Client: What surface of the target does this minibinder cover?

The target, 3-dehydroquinate dehydratase 1: MSNIIIVINGPNLNMLGKREPGIYGGKTLKDIENDCVNAGADLGFSVEFRQSNHEGVLVDWLHEAGERAAGVVINPGAYSHTSIALHDAIRAISTPVVEVHISNIHAREEFRHKSMVSPAAKGMICGFGPYGYVMALHALKNITA

The 81-residue starting binder: MVITLKLEKNEEGKYVVKTYVDDEFKEEEEVKNKDDLLKVQDKAVKKFESDANSSESGSPISPPGNFIILEPVDGKPLKLN

The two are predicted to dock like this:
């Protein structure tokens, strides 16, 4: 049985904490990767952590996860609100997917209130800052157990 | 079935997680730190998976489901240790 969790990050998340640290303590994406690897190991997971600004790359990574991973954590960035391609990619695989957002998207602009991704995913965690990724790993442990 | 966990600050200034199933309130539990939050989440996810798998006899097919975890309604950053 695979113990691989692929954590996929969408556009602009590579800028997290680099120019204007967020209200959540200025963690970088590398800091989040370290948190995910450590928490994943405690849960028995091997975490692979990726980021791309390119929608097609995110789609390819979802397809890859369908073949070799036990689960996916995805923060789609802005593509959450627009990407039918990500929605359809998640529906095309049997691998469980949990969506994460660092901010509470329901407290932001109205155009961020809807996710194309969450209806295809097992669930969505938003507004817990970087800790949302760790929460998603715990959710996957219970889903895959 | 959709399980929703809402993190709120009650009238006493304490953080609580309210659990809803298909928008029906089920329970409320105080959370003092992130470990408490994880425990509440784990309980909810396990119950969701158990209820989905115990549907019809001889039918192992479970309907898909979602869960949603939100910060306080006022949108302010969470200050939970």
């Amino acid at each position: 049985m695979s113990n691989i969790i692929i954590v996929i990050n969408g556009p602009n998340l590579n800028m997290l904490g680099k120019r204007e640290p967020g209200i959540y303590g200025g963690k970088t994406l590398k800091d989040i990767e370290n948190d995910c690897v450590n928490a994943g190991a405690d849960l028995g997971f091997s975490v692979e952590f990726r980021q791309s600004n390119h929608e097609g790359v995110l789609v390819d990574w979802l397809h890859e996860a369908g073949e070799r991973a036990a689960g996916v954590v995805i923060n789609p960035g802005a593509y959450s609100h627009t990407s039918i391609a990500l929605h359809d990619a998640i529906r095309a695989i049997s691998t469980p997917v949990v969506e994460v957002h660092i901010s509470n998207i329901h407290a932001r602009e109205e155009f961020r209130h809807k996710s194309m991704v969450s209806p295809a995913a097992k669930g969505m965690i938003c507004g817990f800052g970087p800790y949302g990724y760790v929460m998603a790993l715990h959710a996957l442990k219970n889903i895959t157990a | 079935m959709v399980i929703t966990l809402k993190l709120e600050k009650n009238e006493e200034g304490k953080y609580v997680v309210k659990t809803y199933v298909d928008d029906e309130f089920k329970e409320e539990e105080e959370v003092k730190n992130k470990d408490d939050l994880l425990k509440v989440q784990d309980k909810a996810v396990k119950k969701f998976e158990s209820d989905a798998n115990s549907s019809e006899s001889g039918s192992p097919i479970s309907p898909p489901g979602n869960f949603i975890i939100l910060e306080p309604v006022d949108g302010k950053p969470l200050k939970l240790n």

Consultant: It covers a target strand around Met124 to Cys126, the loop carrying Phe128, and the following helix. The binder's fourth strand pairs with that strand through the backbones of Phe67 and Ile69, while its first helix lies against target Tyr131, Met135, His138 and Asn142. All structures and outcomes here are computed predictions, and none has been measured.

Client: What does Leu38→Trp + Gln41→Met do in the first trial?

Consultant: Predicted binding is far weaker than for the parent, meaning the best design so far. In the binder's helix, Leu38 nestles among target Tyr131, Met135 and His138, and Gln41 hydrogen-bonds to the Met135 backbone. The variant cannot be placed reliably. Tryptophan may be too bulky, and methionine cannot donate that bond.

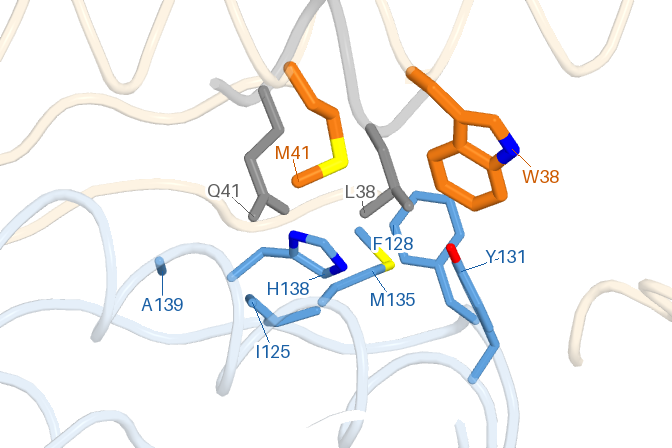
Leu38→Trp + Gln41→Met near target Tyr131, Met135 and His138, with old side chains gray, new ones orange and target residues blue. The close-ups each come from a single predicted structure, whose polar contacts are dashed; only those that persist from model to model count as bonds in the text.

Client: And Ile68→Glu + Leu78→Val?

Consultant: Predicted affinity falls sharply. The binder's strand residue Ile68 only grazes target Met124, while its loop residue Leu78 rests on Phe128. No dependable complex emerges, but glutamate may favor the strand less, and valine may fall short of the ring.

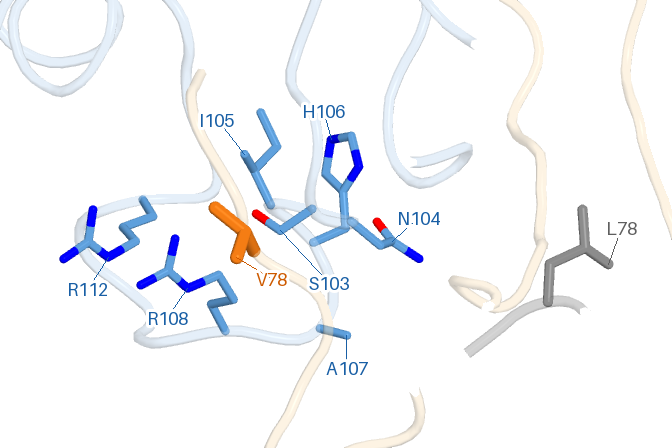
Leu78→Val laid onto the parent's pose, with target Asn104, His106 and Arg108.

Client: What about Val45→Glu + Lys46→Arg in the binder's helix?

Consultant: The pair is predicted to be harmful. Both original residues lean on target Asn142. Glu45 now hydrogen-bonds to it, but Arg46 hardly reaches it, so the new bond perhaps fails to repay the lost packing.

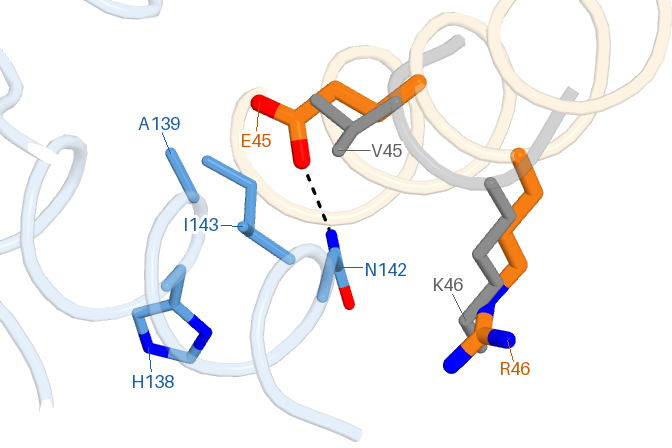
Val45→Glu + Lys46→Arg beside target Ala139, Asn142 and Ile143.

Client: How does Gln41→Ser + Gly65→Glu fare?

Consultant: Predicted binding is weaker. The short serine loses the hydrogen bond to target Met135 and most contact with it. In a binder loop, Glu65 forms a salt bridge with target Lys122, which glycine only brushed, and the binder shifts position. Either replacement could be responsible.

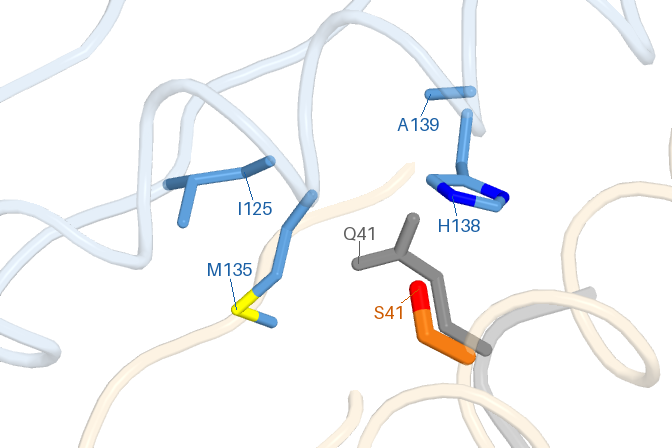
Gln41→Ser near target Met135, His138 and Ala139.

Client: And Phe67→Ala + Leu78→Arg?

Consultant: Predicted affinity drops steeply. The parent's Phe67 lies against target Lys122, Gly123 and Ala139. Alanine removes that ring, and arginine brings a charge where leucine met target Phe128. Both plausibly cost nonpolar contact, though the variant's placement is uncertain.

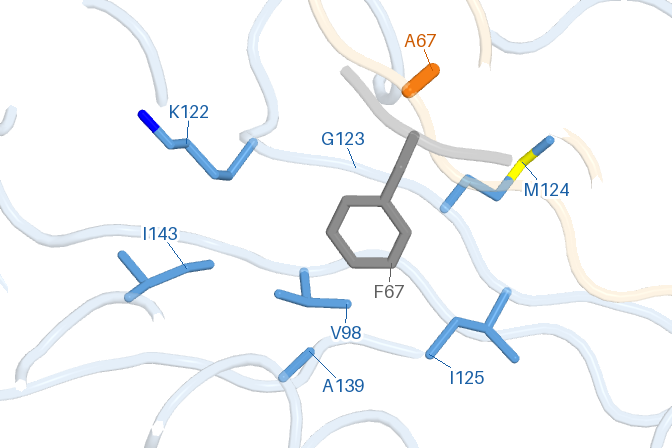
Phe67→Ala among target Lys122, Gly123, Ile125 and Ala139.

Client: What happens with Gln41→Val + Phe67→Tyr?

Consultant: This trial is predicted to be very harmful, and it yields no trustworthy arrangement. Valine cannot make glutamine's bond to target Met135, and tyrosine's hydroxyl may fit poorly near target Ala139.

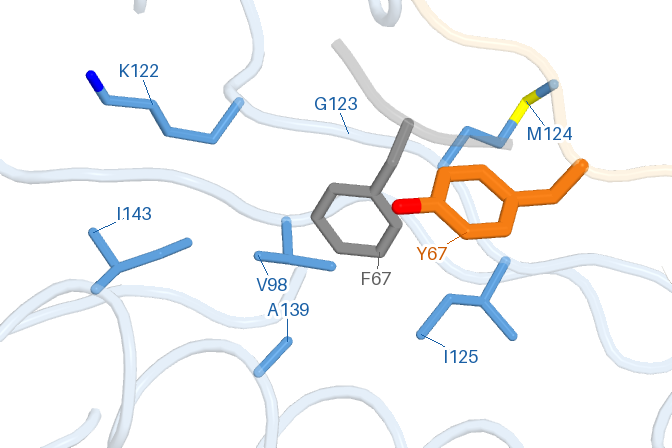
Phe67→Tyr laid onto the parent's pose, with target Val98, Ile125, Ala139 and Ile143.

Client: And Glu71→Asn + Leu78→Phe?

Consultant: Predicted affinity rises, and this becomes the parent. Glu71, on the binder's fourth strand, simply rested against target Gly127. Asn71 pairs its backbone with target Cys126, hydrogen-bonds with Asn104 and the Gly127 backbone, and touches Phe128. Binder Phe78 reaches target Tyr131 as well as Phe128. Elsewhere, binder Phe67 gains contact with Ile143, and Leu70 with Cys126. Longer strand pairing and broader aromatic contact may both contribute.

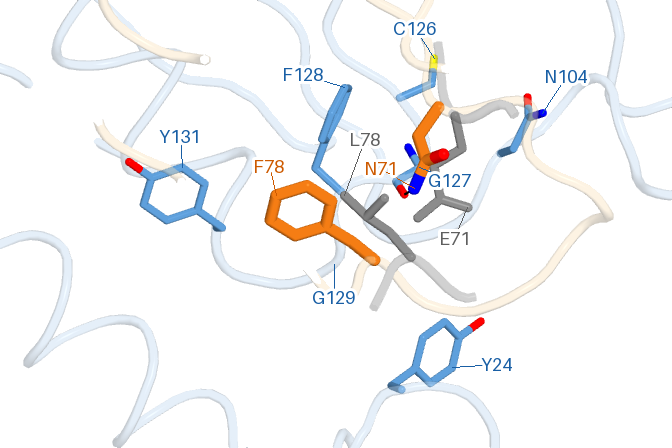
Glu71→Asn + Leu78→Phe with target Asn104, Cys126, Gly127, Phe128 and Tyr131.

Client: What does Lys34→Met + Val45→Ser do?

Consultant: Predicted binding is much weaker than the new parent's. These binder helix residues lie against target Tyr131 and Asn142, respectively. Serine offers less nonpolar surface, but without a reliable model of the variant, the contacts do not explain so large a loss.

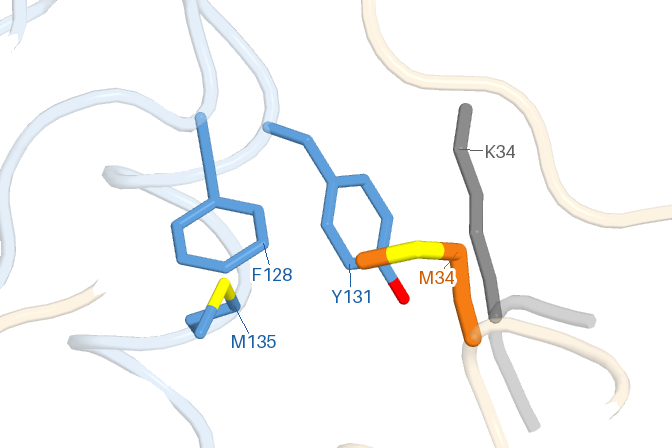
Lys34→Met near target Phe128, Tyr131 and Met135.

Client: How about Asn66→Gln + Pro72→Gln?

Consultant: Predicted binding is stronger, and both replacements join the parent. On the binder's fourth strand, Asn66 only skimmed target Ala121 to Gly123, whereas the longer Gln66 hydrogen-bonds to the backbones of Ser118 and Ala121. Binder Phe67 also gains target Ile125. Loop position 72 scarcely meets target Asn104 either way, so Gln66's reach is a plausible explanation, though it is not tested alone.

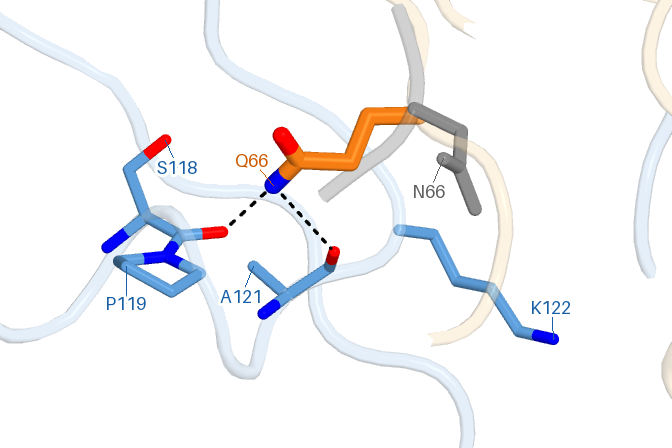
Asn66→Gln beside target Ser118, Pro119, Ala121 and Lys122.

Client: And Asp23→Gly + Ile69→Val?

Consultant: They are predicted to be harmless, and the parent stays. Binder loop position 23 has no lasting target contact. Val69, branched and suited to strands like isoleucine, keeps the pairing with target Met124 and Cys126 and the contact with Ile125 and Phe128. Binder Val45 loses touch with Ala139 at no evident cost.

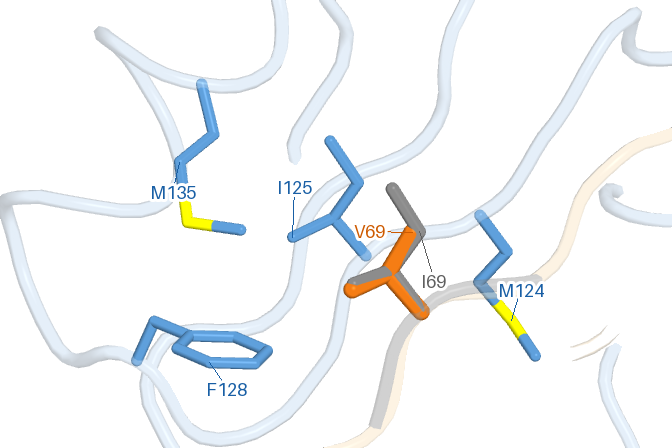
Ile69→Val with target Met124, Ile125 and Phe128.

Client: What about Leu70→Phe + Asn71→Ile?

Consultant: Predicted affinity falls. Where Leu70 leaned on target Cys126, Phe70 takes over the backbone pairing with it and meets Phe128 and Met135. Ile71 gives up asparagine's hydrogen bonds and lies against target His106, while binder Val45 and Phe67 lose Ala139 and Ile125, respectively. The strand seems to settle into a less favorable alignment.

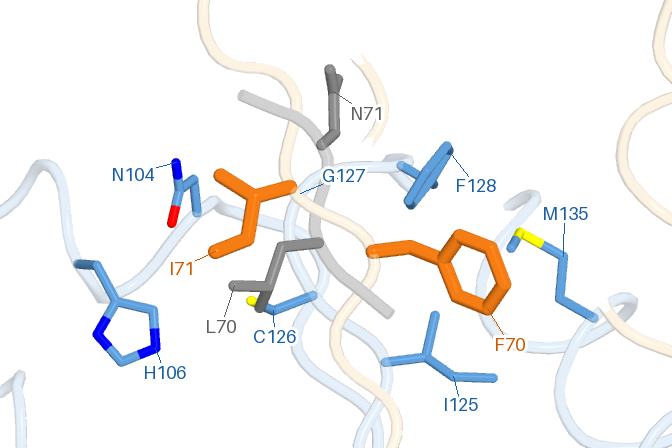
Leu70→Phe + Asn71→Ile near target Asn104, His106, Cys126 and Phe128.

Client: And Glu49→Lys + Ile69→Val?

Consultant: Predicted binding is about the same, so neither is kept. In the binder's helix, Lys49 retains glutamate's contact with target Ile143 and adds a hydrogen bond to the Ala145 backbone. Val69 preserves isoleucine's contacts.

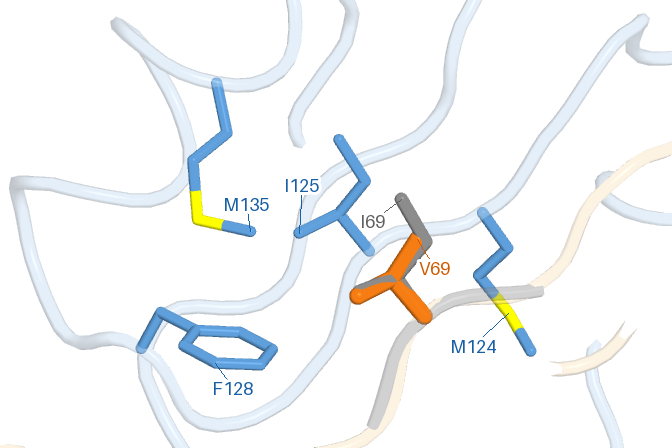
Ile69→Val beside target Ile125, Phe128 and Met135.

Client: How does Glu49→Lys + Leu70→Gln compare?

Consultant: Predicted affinity holds level, leaving the parent in place. Lys49 bonds to the backbones of target Asn142, Ile143 and Ala145, and Gln70 stays against Cys126 while bonding to His106. Such bonds may merely replace ones made with water.

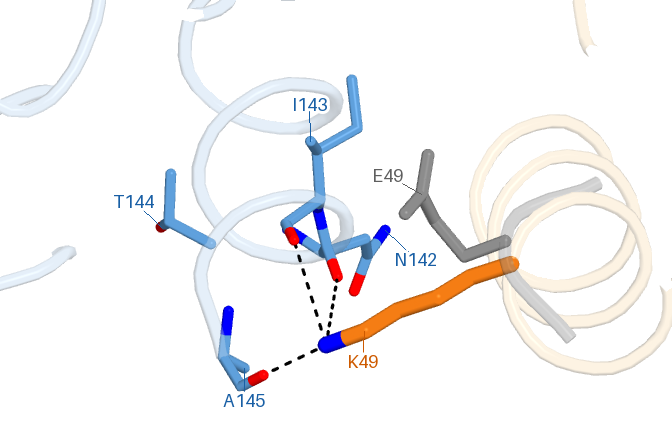
Glu49→Lys near target Asn142, Ile143 and Ala145.

Client: What of Glu29→Asp + Ile69→Val?

Consultant: This trial is predicted to be harmless, and is not carried forward. Position 29, on the binder's third strand, makes no persistent target contact with either residue. Val69 holds the pairing, though binder Val45 again slips off target Ala139.

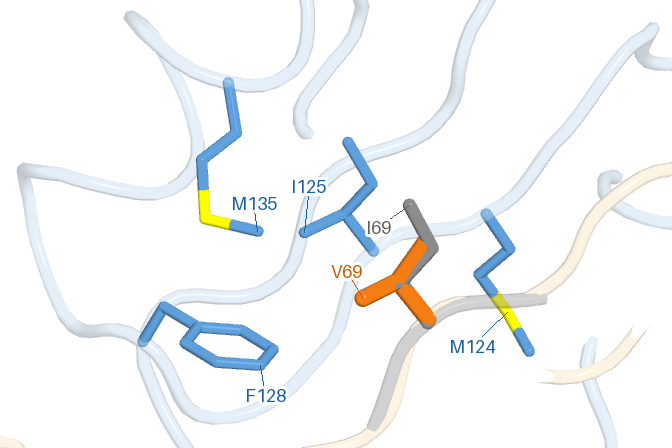
Ile69→Val near target Met124, Ile125 and Phe128.

Client: And Asp51→Tyr + Ile69→Val?

Consultant: Predicted binding is essentially unchanged, and the parent remains. Binder helix position 51 does not steadily engage the target, and Val69 behaves as before. Target Ile143 trades binder Phe67 for Val45, while binder Phe48 meets Lys122.

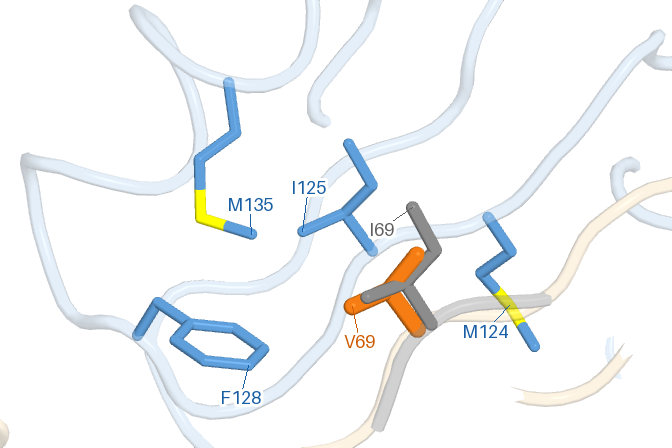
Ile69→Val with target Ile125, Phe128 and Met135.

Client: What does Leu38→Phe + Ile69→Ala do?

Consultant: Predicted affinity falls a long way. Phe38 keeps target Met135 and His138 but exchanges Tyr131 for Val134. Ala69 retains isoleucine's partners with a much smaller side chain. Binder Phe67 loses Ile143, and Phe48 gains Lys122. Crowding at 38, thinner packing at 69, or both could account for the result.

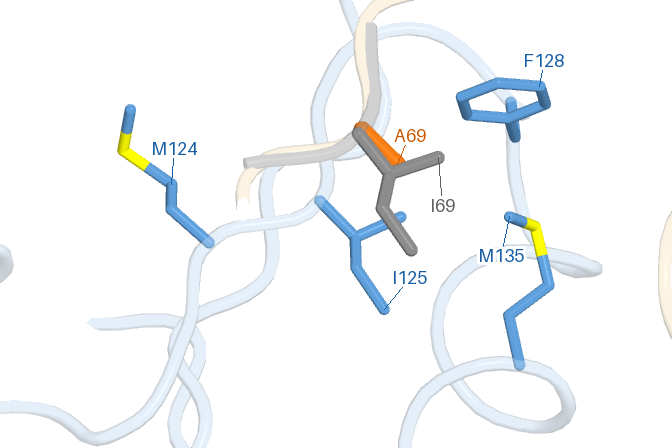
Ile69→Ala with target Met124, Ile125, Phe128 and Met135.

Client: And Pro64→Trp + Asn71→Met?

Consultant: The pair is predicted to be harmful. In the binder's loop, Trp64 reaches target Arg91, where proline had no steady partner. Met71 abandons asparagine's hydrogen bonds for contact with target His106. Binder Ile68 and Leu70 now pair with Met124, while Gln66 loses Ser118, Phe67 loses Val98 and Val45 loses Ala139. This again suggests a slipped strand.

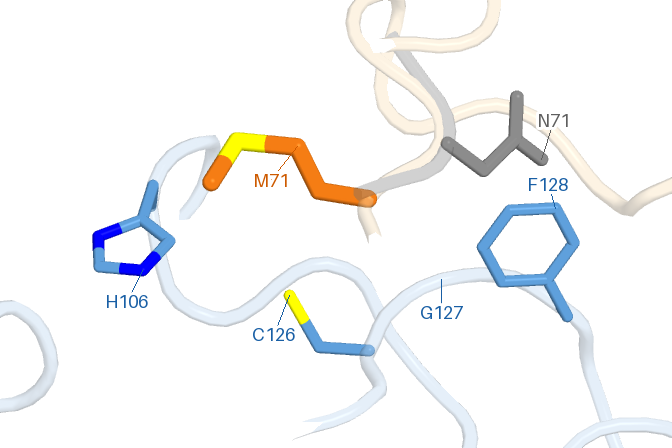
Asn71→Met near target His106, Cys126, Gly127 and Phe128.

Client: Which design comes out best overall?

Consultant: The one carrying Asn66→Gln + Glu71→Asn + Pro72→Gln + Leu78→Phe. Its interface is confidently modelled, and its predicted binding is far stronger than the starting design's.

Its sequence: MVITLKLEKNEEGKYVVKTYVDDEFKEEEEVKNKDDLLKVQDKAVKKFESDANSSESGSPISPPGQFIILNQVDGKPFKLN

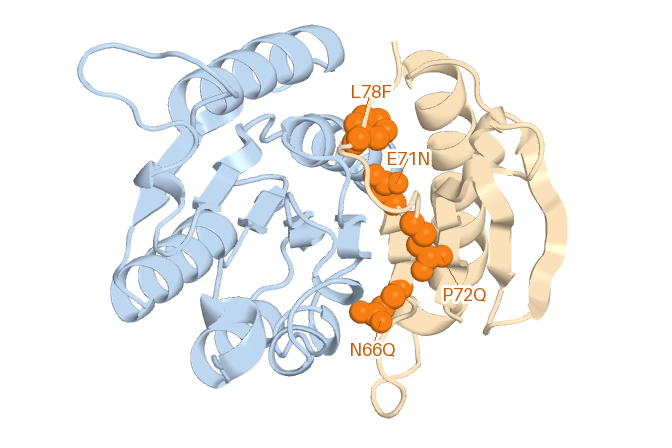
The whole final complex, with the target pale blue, the binder pale orange and side chains that differ from the start as orange spheres.

Client: So what does this target want from a binder?

Consultant: The predictions favor a binder strand paired along target Lys122 to Cys126, with phenylalanine at 67 and a branched nonpolar residue, isoleucine or valine, at 69. They favor flanking amides, Gln66 and Asn71, that reach the target's backbone, and an aromatic ring at 78 against target Phe128 and Tyr131. On the binder's helix, they favor leucines at 37 and 38 around target Met135, Gln41 bonding to its backbone, and a compact nonpolar Val45.

Because the replacements come in pairs, the warnings are inferences: avoid large rings at binder position 38, losing the amide at 41 or 71, polar residues at 45, and alanine or tyrosine at 67. Alanine at 69 and valine or arginine at 78 are also suspect. Extra hydrogen bonds from positions 49 and 70 bring no predicted gain.